Minibinder variants against the anti-RNA polymerase sigma 70 factor

The target is the anti-RNA polymerase sigma 70 factor, a bacterial protein that sequesters the main sigma subunit of RNA polymerase. The site lies on helices from two separate stretches of its chain and mixes nonpolar, polar and charged side chains.

Target sequence: MLRNIEKVKAEWGGTLNVIDGWLANRQQLVVLYCKLVGTSTEQQKKQELPSQKEITNFCQTLLDYTSTGHFGIYEQIILQCKLDGEQNLKIAQELYSRITTTTDTALNFNDKYAENATEIALLDFDDDLSELGQKMEERFEREDQLLEVLMLHNTLV

Starting binder sequence: MSEEEKEKERKEKLPLQAEIEELAEELEEEVIEQGGSLRLLQGIRFIKRMKGYFDIEVLEEMIEFLQRQLEKYKARR

Backbone model:
Amino acid sequence: MLRNIEKVKAEWGGTLNVIDGWLANRQQLVVLYCKLVGTSTEQQKKQELPSQKEITNFCQTLLDYTSTGHFGIYEQIILQCKLDGEQNLKIAQELYSRITTTTDTALNFNDKYAENATEIALLDFDDDLSELGQKMEERFEREDQLLEVLMLHNTLV
Amino acid sequence: MSEEEKEKERKEKLPLQAEIEELAEELEEEVIEQGGSLRLLQGIRFIKRMKGYFDIEVLEEMIEFLQRQLEKYKARR
Repeated sequence: MLRNIEKVKAEWGGTLNVIDGWLANRQQLVVLYCKLVGTSTEQQKKQELPSQKEITNFCQTLLDYTSTGHFGIYEQIILQCKLDGEQNLKIAQELYSRITTTTDTALNFNDKYAENATEIALLDFDDDLSELGQKMEERFEREDQLLEVLMLHNTLV
Repeated sequence: MSEEEKEKERKEKLPLQAEIEELAEELEEEVIEQGGSLRLLQGIRFIKRMKGYFDIEVLEEMIEFLQRQLEKYKARR
């Protein structure tokens, strides 16, 4: 019992710092998304688009957020759930699978808009941004549920 | 994080979250009535749903965003 608690604390020490930074990036990502939404809906209608710099900054934050989740967060939570019991593991794996289904939308948005949003690609911008927002919402909800699984475990210990 | 720190932060967030709800509902009505973009509607609804997860600094940024958009739409009337 005590030996397992000490091992968990040692394994999670660096991960807790990564989670804090990751959630700060999520906060920034949401602010930037809302700025893109507001900019493109100003009076100029569909002709007044965000600057390439604004789009690039959003895309960089989007990739930082999604990659940190995939490479720094989700697998560590699943690993902890494996140590604690099969029921939590099953829930965590299902949430991970659903989070992963949103990644293609984020990668495709970045590929299309991050460095060279051509005039033709920008004709799709409103629709692509709307789809991305919907997928971000789905992703954040599953990520929060995944974190809740972790938090419920830690409160029971 | 201690239970006292969690409760204090929650109490500090509640008025900001309530203001977001009020601004977002009013802005949503303006956007629908004036025929605004679906993207903005999705953004407003996203903010309403997720406000429980944001820290105070982001809640304040969201309030400023909603206020600025609401002023723009009311000025068009």

The 77-residue binder meets the site with its second and third helices and nearby loops. Each mutant is compared with the reference, meaning the best design up to that point. All structures and effects on binding are computed rather than measured, and the predictions may be mistaken.

1. Asp55Thr ranks worse than the starting design, which remains the reference. Asp55 lies in the loop between binder helices 2 and 3 and makes a backbone hydrogen bond to target Gln27. The mutant cannot be placed reliably on the target, so its contacts are unknown. A side chain that branches close to the backbone may suit this loop less well.

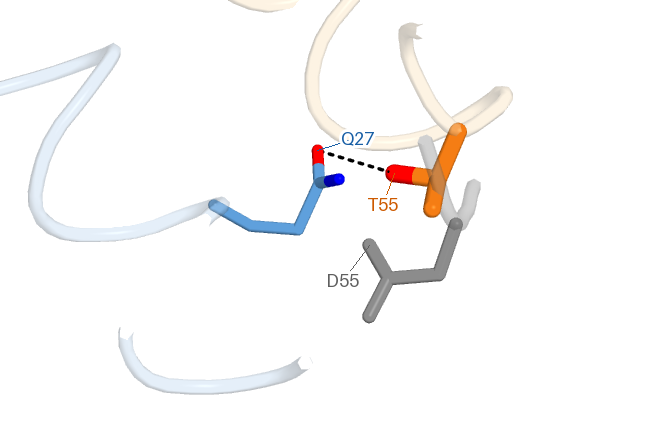
Asp55Thr beside target Gln27, with the old side chain in gray, the new one in orange and the target in blue. Each close-up shows one of several predicted models, with close polar atoms joined by dashes; the description keeps to bonds found in a majority of the models.

2. Tyr53His leaves the ranking about where it was and is not kept. Tyr53, at the end of helix 2, rests against target Asp144 and has a backbone hydrogen bond to target Gln27. Histidine preserves both, hydrogen-bonds to Asp144 and reaches target Phe140, but these additions bring no clear advantage.

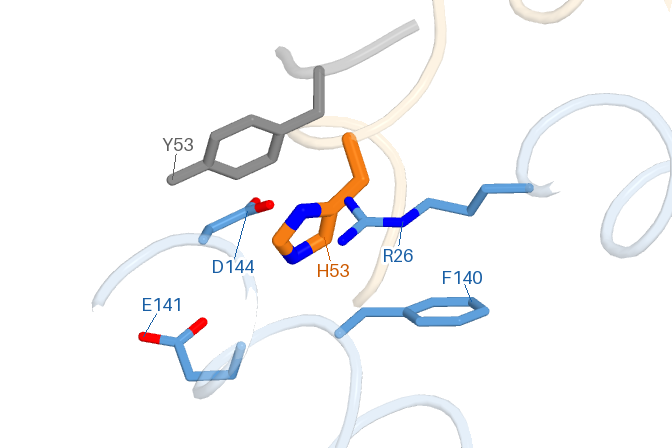
Tyr53His with target Arg26, Phe140, Glu141 and Asp144.

3. The calculation favors Phe46Leu, and this mutant becomes the reference. Phenylalanine at this helix 2 position lies against target Glu137 alone, whereas leucine also meets target Val30, Tyr33 and Phe140. The smaller, branched side chain probably settles into this largely nonpolar patch more easily than a rigid ring. The gain comes even though binder Tyr53 loses its backbone hydrogen bond to target Gln27.

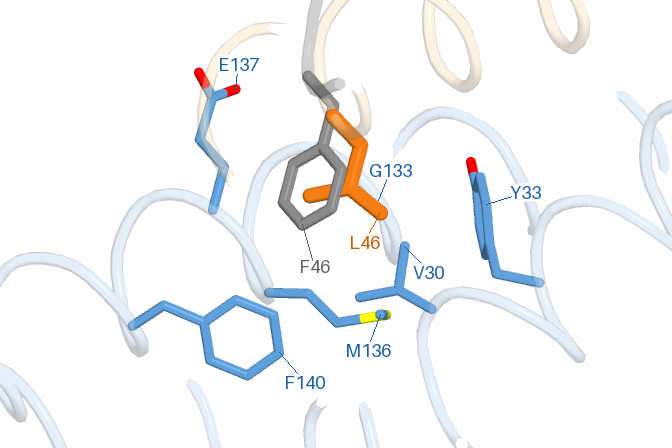
Phe46Leu among target Val30, Tyr33, Glu137 and Phe140.

4. Phe65Ile ranks far worse, so phenylalanine stays. The ring projects from helix 3 onto target Cys34 and Gly38. With isoleucine, the modelled complex is too uncertain to interpret. A broad, flat ring plausibly covers these small target residues in a way that a shorter, branched side chain cannot.

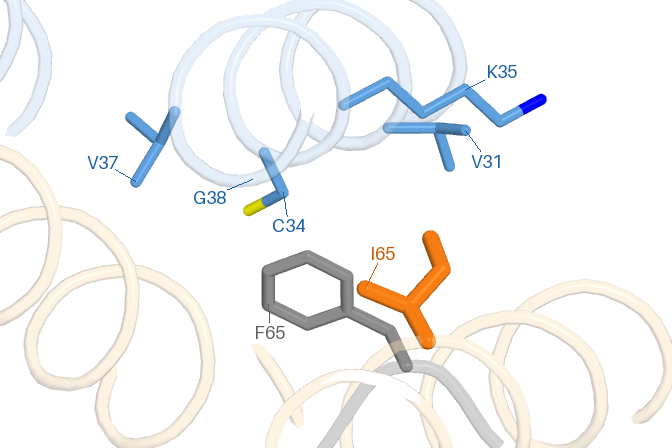
Phe65Ile near target Cys34, Lys35, Val37 and Gly38.

5. Leu46Glu is disfavored and is dropped. Glutamate still reaches target Val30, Glu137 and Phe140, but it loses target Tyr33 and brings a negative charge close to Glu137. Repulsion, together with the cost of putting a charge in nonpolar surroundings, is the likely cause. Binder Tyr53 also shifts its packing from target Asp144 to Leu23.

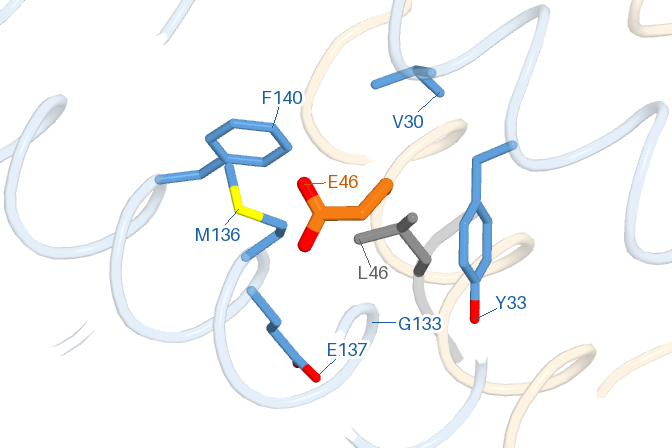
Leu46Glu with target Val30, Tyr33, Glu137 and Phe140.

6. With Gly43Ala the design ranks far better, and the mutation joins Phe46Leu in the reference. Glycine in helix 2 only grazes target Tyr33 and Val37, while the methyl group of alanine sits against both. It probably fills a small nonpolar gap. Alanine also favors a helical backbone more than glycine does, which may contribute.

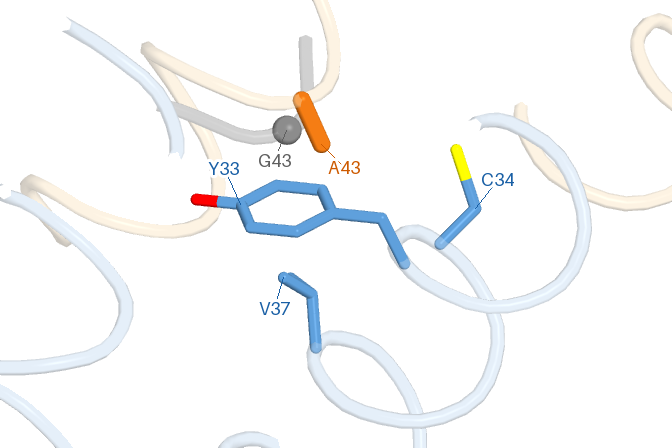
Gly43Ala facing target Tyr33, Cys34 and Val37.

7. Phe54Asn is strongly disfavored, leaving the reference unchanged. From the loop after helix 2, Phe54 contacts target Gln27 and Val30, and asparagine retains only Gln27. Binder Met62 moves from target Val31 to Val30, binder Tyr53 loses a hydrogen bond to target Asp144, and binder Glu61 loses a salt bridge to target Lys35. The ring appears both to cover nonpolar surface and to keep its neighbors in position.

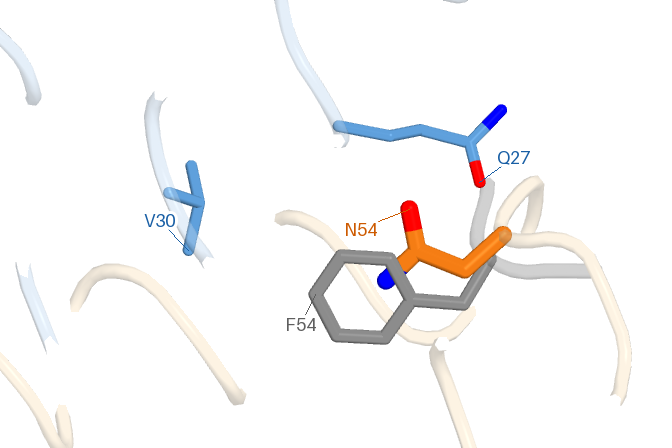
Phe54Asn next to target Gln27 and Val30.

8. Val58Thr ranks about level with the reference and is not carried forward. Valine in helix 3 makes only glancing contact with target Gln27 and Val31. Threonine, similar in shape but bearing a hydroxyl, rests against Gln27 and hydrogen-bonds to it. The new bond may do little more than replace one with water.

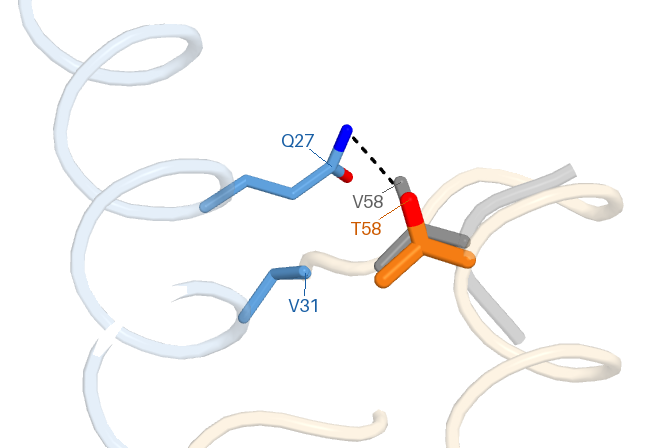
Val58Thr with target Gln27 and Val31.

9. The Phe65Met mutant ranks far worse and is set aside. In the reference, Phe65 lies against target Cys34. The mutant has no dependable placement, so contacts cannot explain the size of the drop. Since methionine and isoleucine are both nonpolar, hydrophobicity alone seems insufficient here.

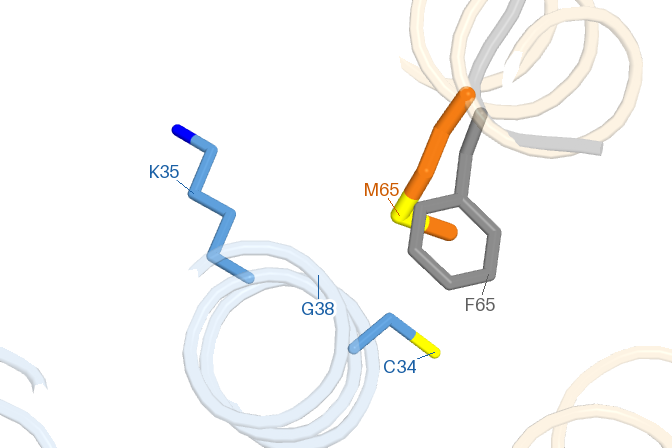
Phe65Met beside target Cys34, Lys35 and Gly38.

10. Met50Asp ranks better and enters the reference alongside Gly43Ala and Phe46Leu. Methionine in helix 2 leans on target Arg26 and Phe140, and aspartate exchanges that packing for a salt bridge with Arg26. The pairing apparently outweighs two new approaches between like charges, binder Asp50 to target Asp144 and binder Arg49 to target Arg26. Binder Val58 also closes up against target Val31.

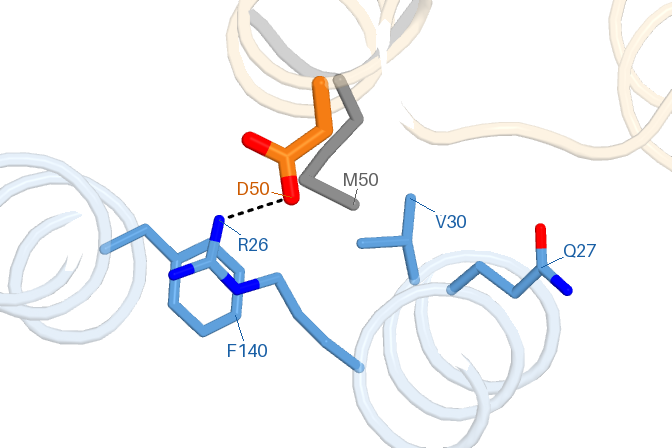
Met50Asp with target Arg26, Gln27, Val30 and Phe140.

11. Phe54Asn, now made in the presence of Asp50, ranks worse and is again discarded. The ring's contacts with target Gln27 and Val30 shrink to a light touch on Gln27. Binder Met62 shifts from target Cys34 to Val30, binder Tyr53 no longer rests on target Asp144, and binder Asp55 loses a hydrogen bond to Gln27. A setback in both backgrounds strengthens the case for a large nonpolar residue here.

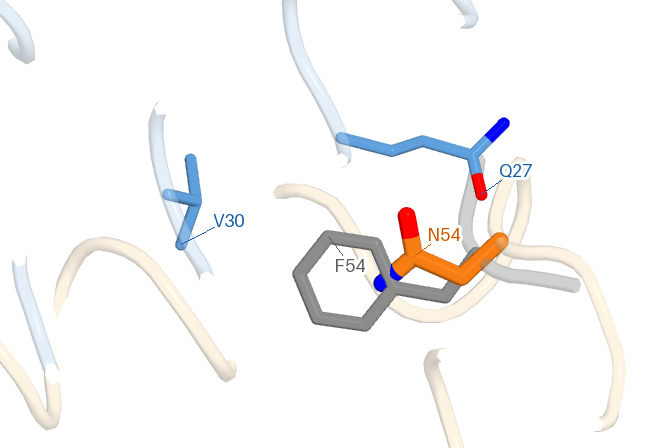
Phe54Asn shown against target Gln27 and Val30.

12. The calculation disfavors Asp50Val, so aspartate is retained. Valine touches target Arg26, Val30 and Phe140 but cannot form the salt bridge to Arg26. Binder Arg39 also loses contact with target Leu129, and binder Glu61 its salt bridge to target Lys35. With both methionine and valine below aspartate, charge pairing seems worth more at this position than nonpolar contact.

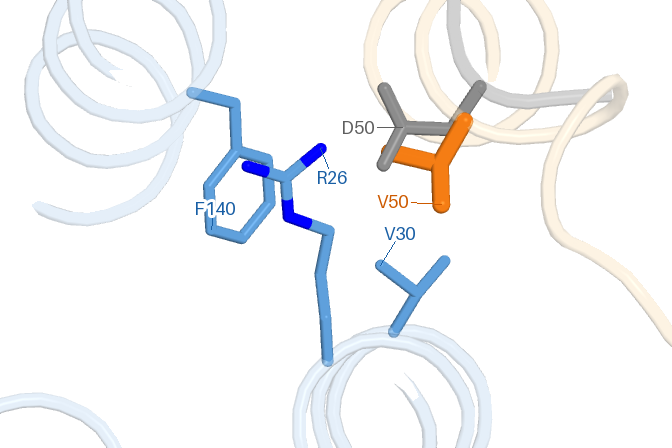
Asp50Val near target Arg26, Val30 and Phe140.

13. Leu46Arg ranks far worse and is not adopted. Leucine in the reference is surrounded by target Tyr33, Met136, Glu137 and Phe140, while the arginine mutant yields no trustworthy arrangement of the two proteins. Although Glu137 offers an opposite charge, a long, charged side chain probably fits this mostly nonpolar patch poorly.

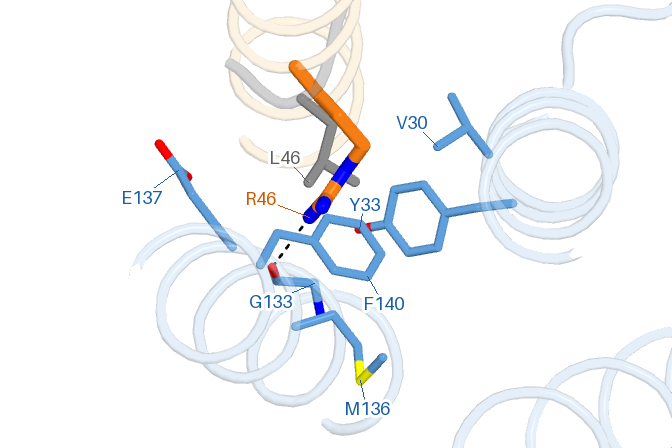
Leu46Arg among target Tyr33, Met136, Glu137 and Phe140.

14. Lys72Arg makes no appreciable difference to the ranking, and lysine stays. Lys72, late in helix 3, has no consistent partner on the target in the reference. Arginine reaches target Glu42, but this contact at the edge of the site seems to count for little.

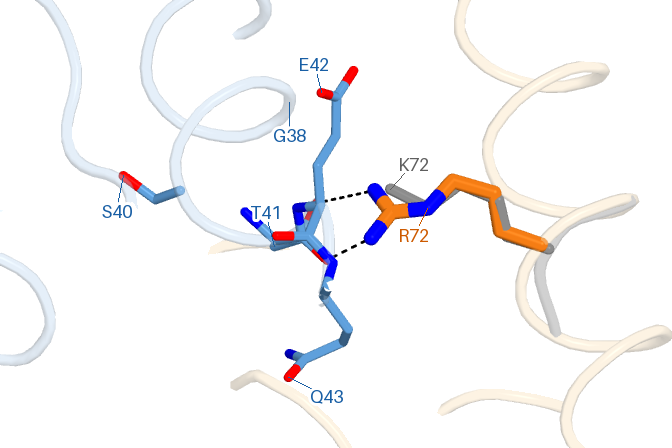
Lys72Arg with target Ser40, Thr41, Glu42 and Gln43.

15. Phe65Met, repeated with Asp50 in place, is disfavored and is not kept. This time the complex can be interpreted, and methionine touches target Cys34 as phenylalanine does. However, binder Met62 loses Cys34, and binder Arg39 leaves target Leu129 while gaining a hydrogen bond to the backbone of target Ser40. The ring may help seat the surrounding interface, though the contact at position 65 does not itself explain the result.

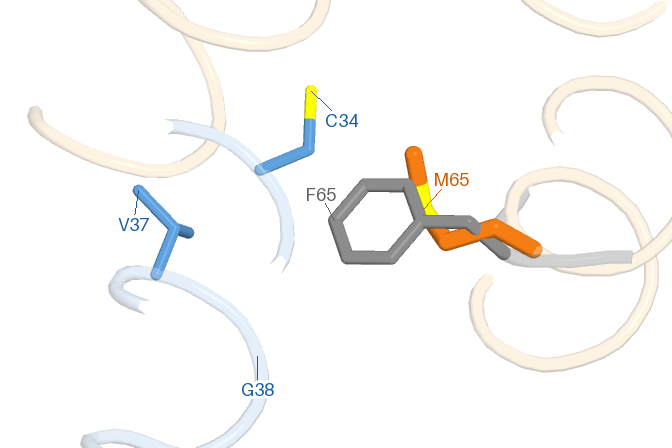
Phe65Met facing target Cys34, Val37 and Gly38.

16. Tyr53Gln is neither favored nor disfavored, so the reference stands. Tyrosine lies against target Leu23 and Asp144 and hydrogen-bonds to the latter. Glutamine gives up that packing and hydrogen-bonds to target Arg26 and Asp144. Meanwhile binder Asp50 loses its salt bridge to Arg26, and binder Asp55 a hydrogen bond to target Gln27, so gains and losses may cancel.

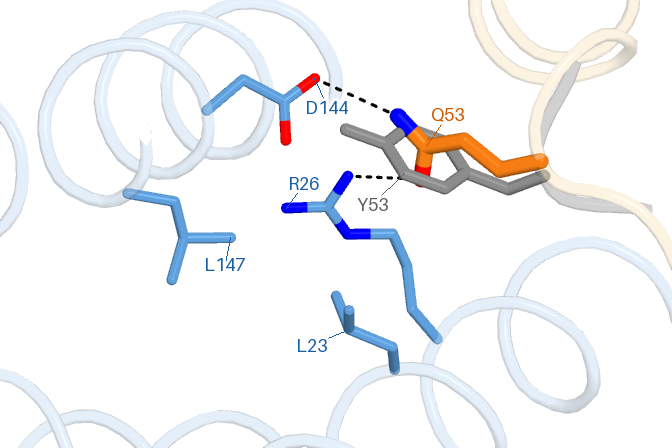
Tyr53Gln with target Leu23, Arg26, Asp144 and Leu147.

17. With Val58His the design ranks worse, and valine remains. Val58 now rests against target Gln27 and Val31, while histidine keeps Val31 and hydrogen-bonds to Gln27. Binder Tyr53 gains a backbone hydrogen bond to Gln27, but binder Asp55 loses a hydrogen bond to it, and binder Arg39 parts from target Leu129. Because threonine is tolerated here, bulk is a likelier problem than polarity.

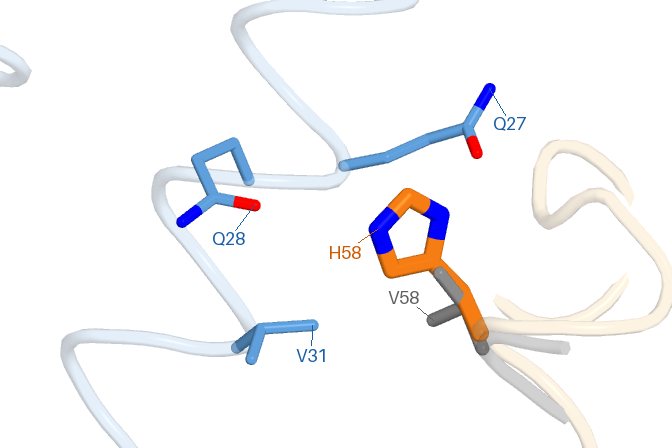
Val58His beside target Gln27, Gln28 and Val31.

18. Leu40Trp ranks about the same as the reference and is not taken up. Leucine, early in helix 2, contacts target Val37, and tryptophan extends to target Gly38 as well. Binder Arg45 gains a salt bridge to target Glu137 and binder Phe65 reaches target Lys35, while binder Val58 loses target Val31. There appears to be room for a large ring, but no net reward for it.

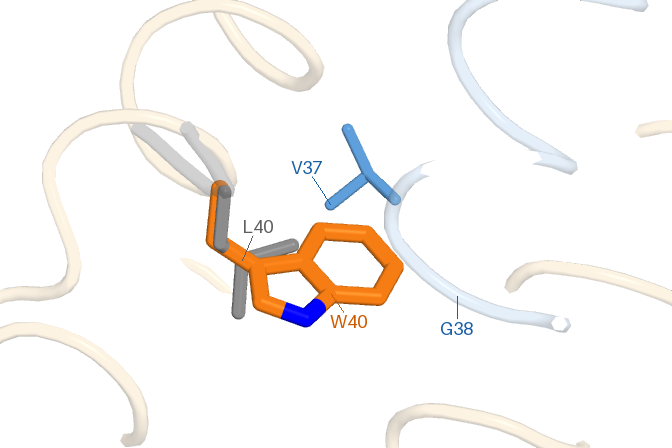
Leu40Trp next to target Val37 and Gly38.

19. Leu46Met is disfavored by the calculation, so leucine is kept. Methionine holds on to target Tyr33 and Met136 but trades target Glu137 and Phe140 for Val30 and Gly133. Binder Leu38 picks up target Ser130, while binder Arg39 loses target Leu129. The patch seems to select for shape as well as hydrophobicity, matching compact leucine better than a flexible, unbranched chain.

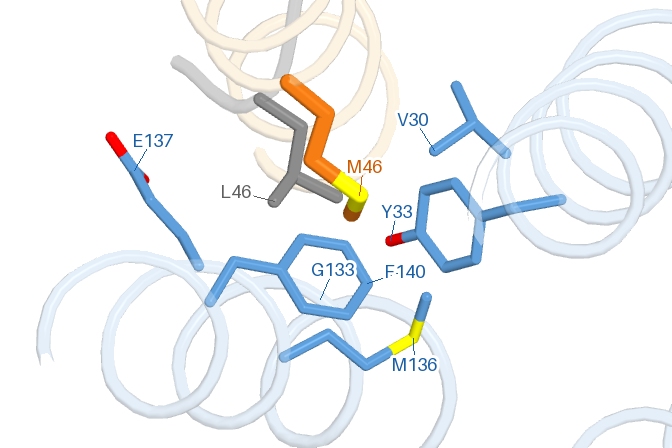
Leu46Met with target Val30, Tyr33, Gly133, Met136, Glu137 and Phe140.

The best design overall carries Gly43Ala, Phe46Leu and Met50Asp, all in helix 2. It ranks far better than the starting design, and its interface is predicted with confidence.

Final binder sequence: MSEEEKEKERKEKLPLQAEIEELAEELEEEVIEQGGSLRLLQAIRLIKRDKGYFDIEVLEEMIEFLQRQLEKYKARR

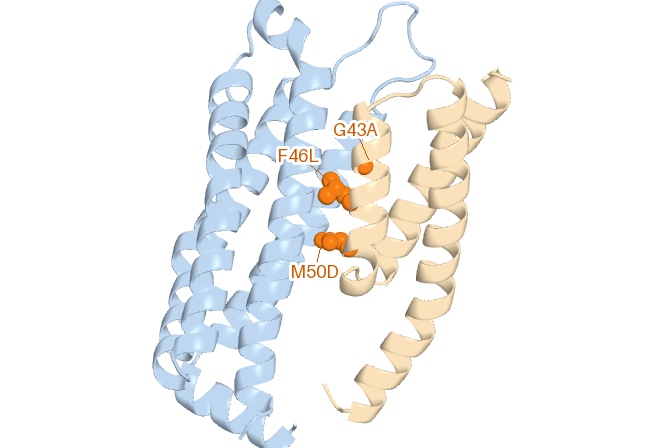
The whole final complex, with the target in pale blue, the binder in pale orange and the side chains that differ from the start as orange spheres.

Against this target, the predictions favor a helix 2 whose side chains closely match the surface beneath them. Binder position 43 does much better with alanine than glycine against target Tyr33 and Val37. Position 46 prefers leucine among target Tyr33, Met136, Glu137 and Phe140, with phenylalanine, methionine and charges of either sign all ranking lower. Position 50 prefers aspartate, paired with target Arg26, to the nonpolar residues tried. An acidic side chain is thus favored at one position and disfavored a single helical turn away. Binder Arg39 and Arg49 add modelled salt bridges, the former to target Asp126 and the latter to target Glu141 and Asp144, though no mutant tests their worth.

Beyond helix 2, the predictions favor aromatic rings at binder position 54, over target Gln27 and Val30, and at position 65, over target Cys34. They also favor Asp55 and a small residue at binder position 58, both beside target Gln27. The substitutions to avoid there are asparagine at 54, threonine at 55, histidine at 58, and isoleucine or methionine at 65. Binder positions 40, 53 and 72 tolerate the replacements tried, but the new contacts they make bring no predicted gain in binding.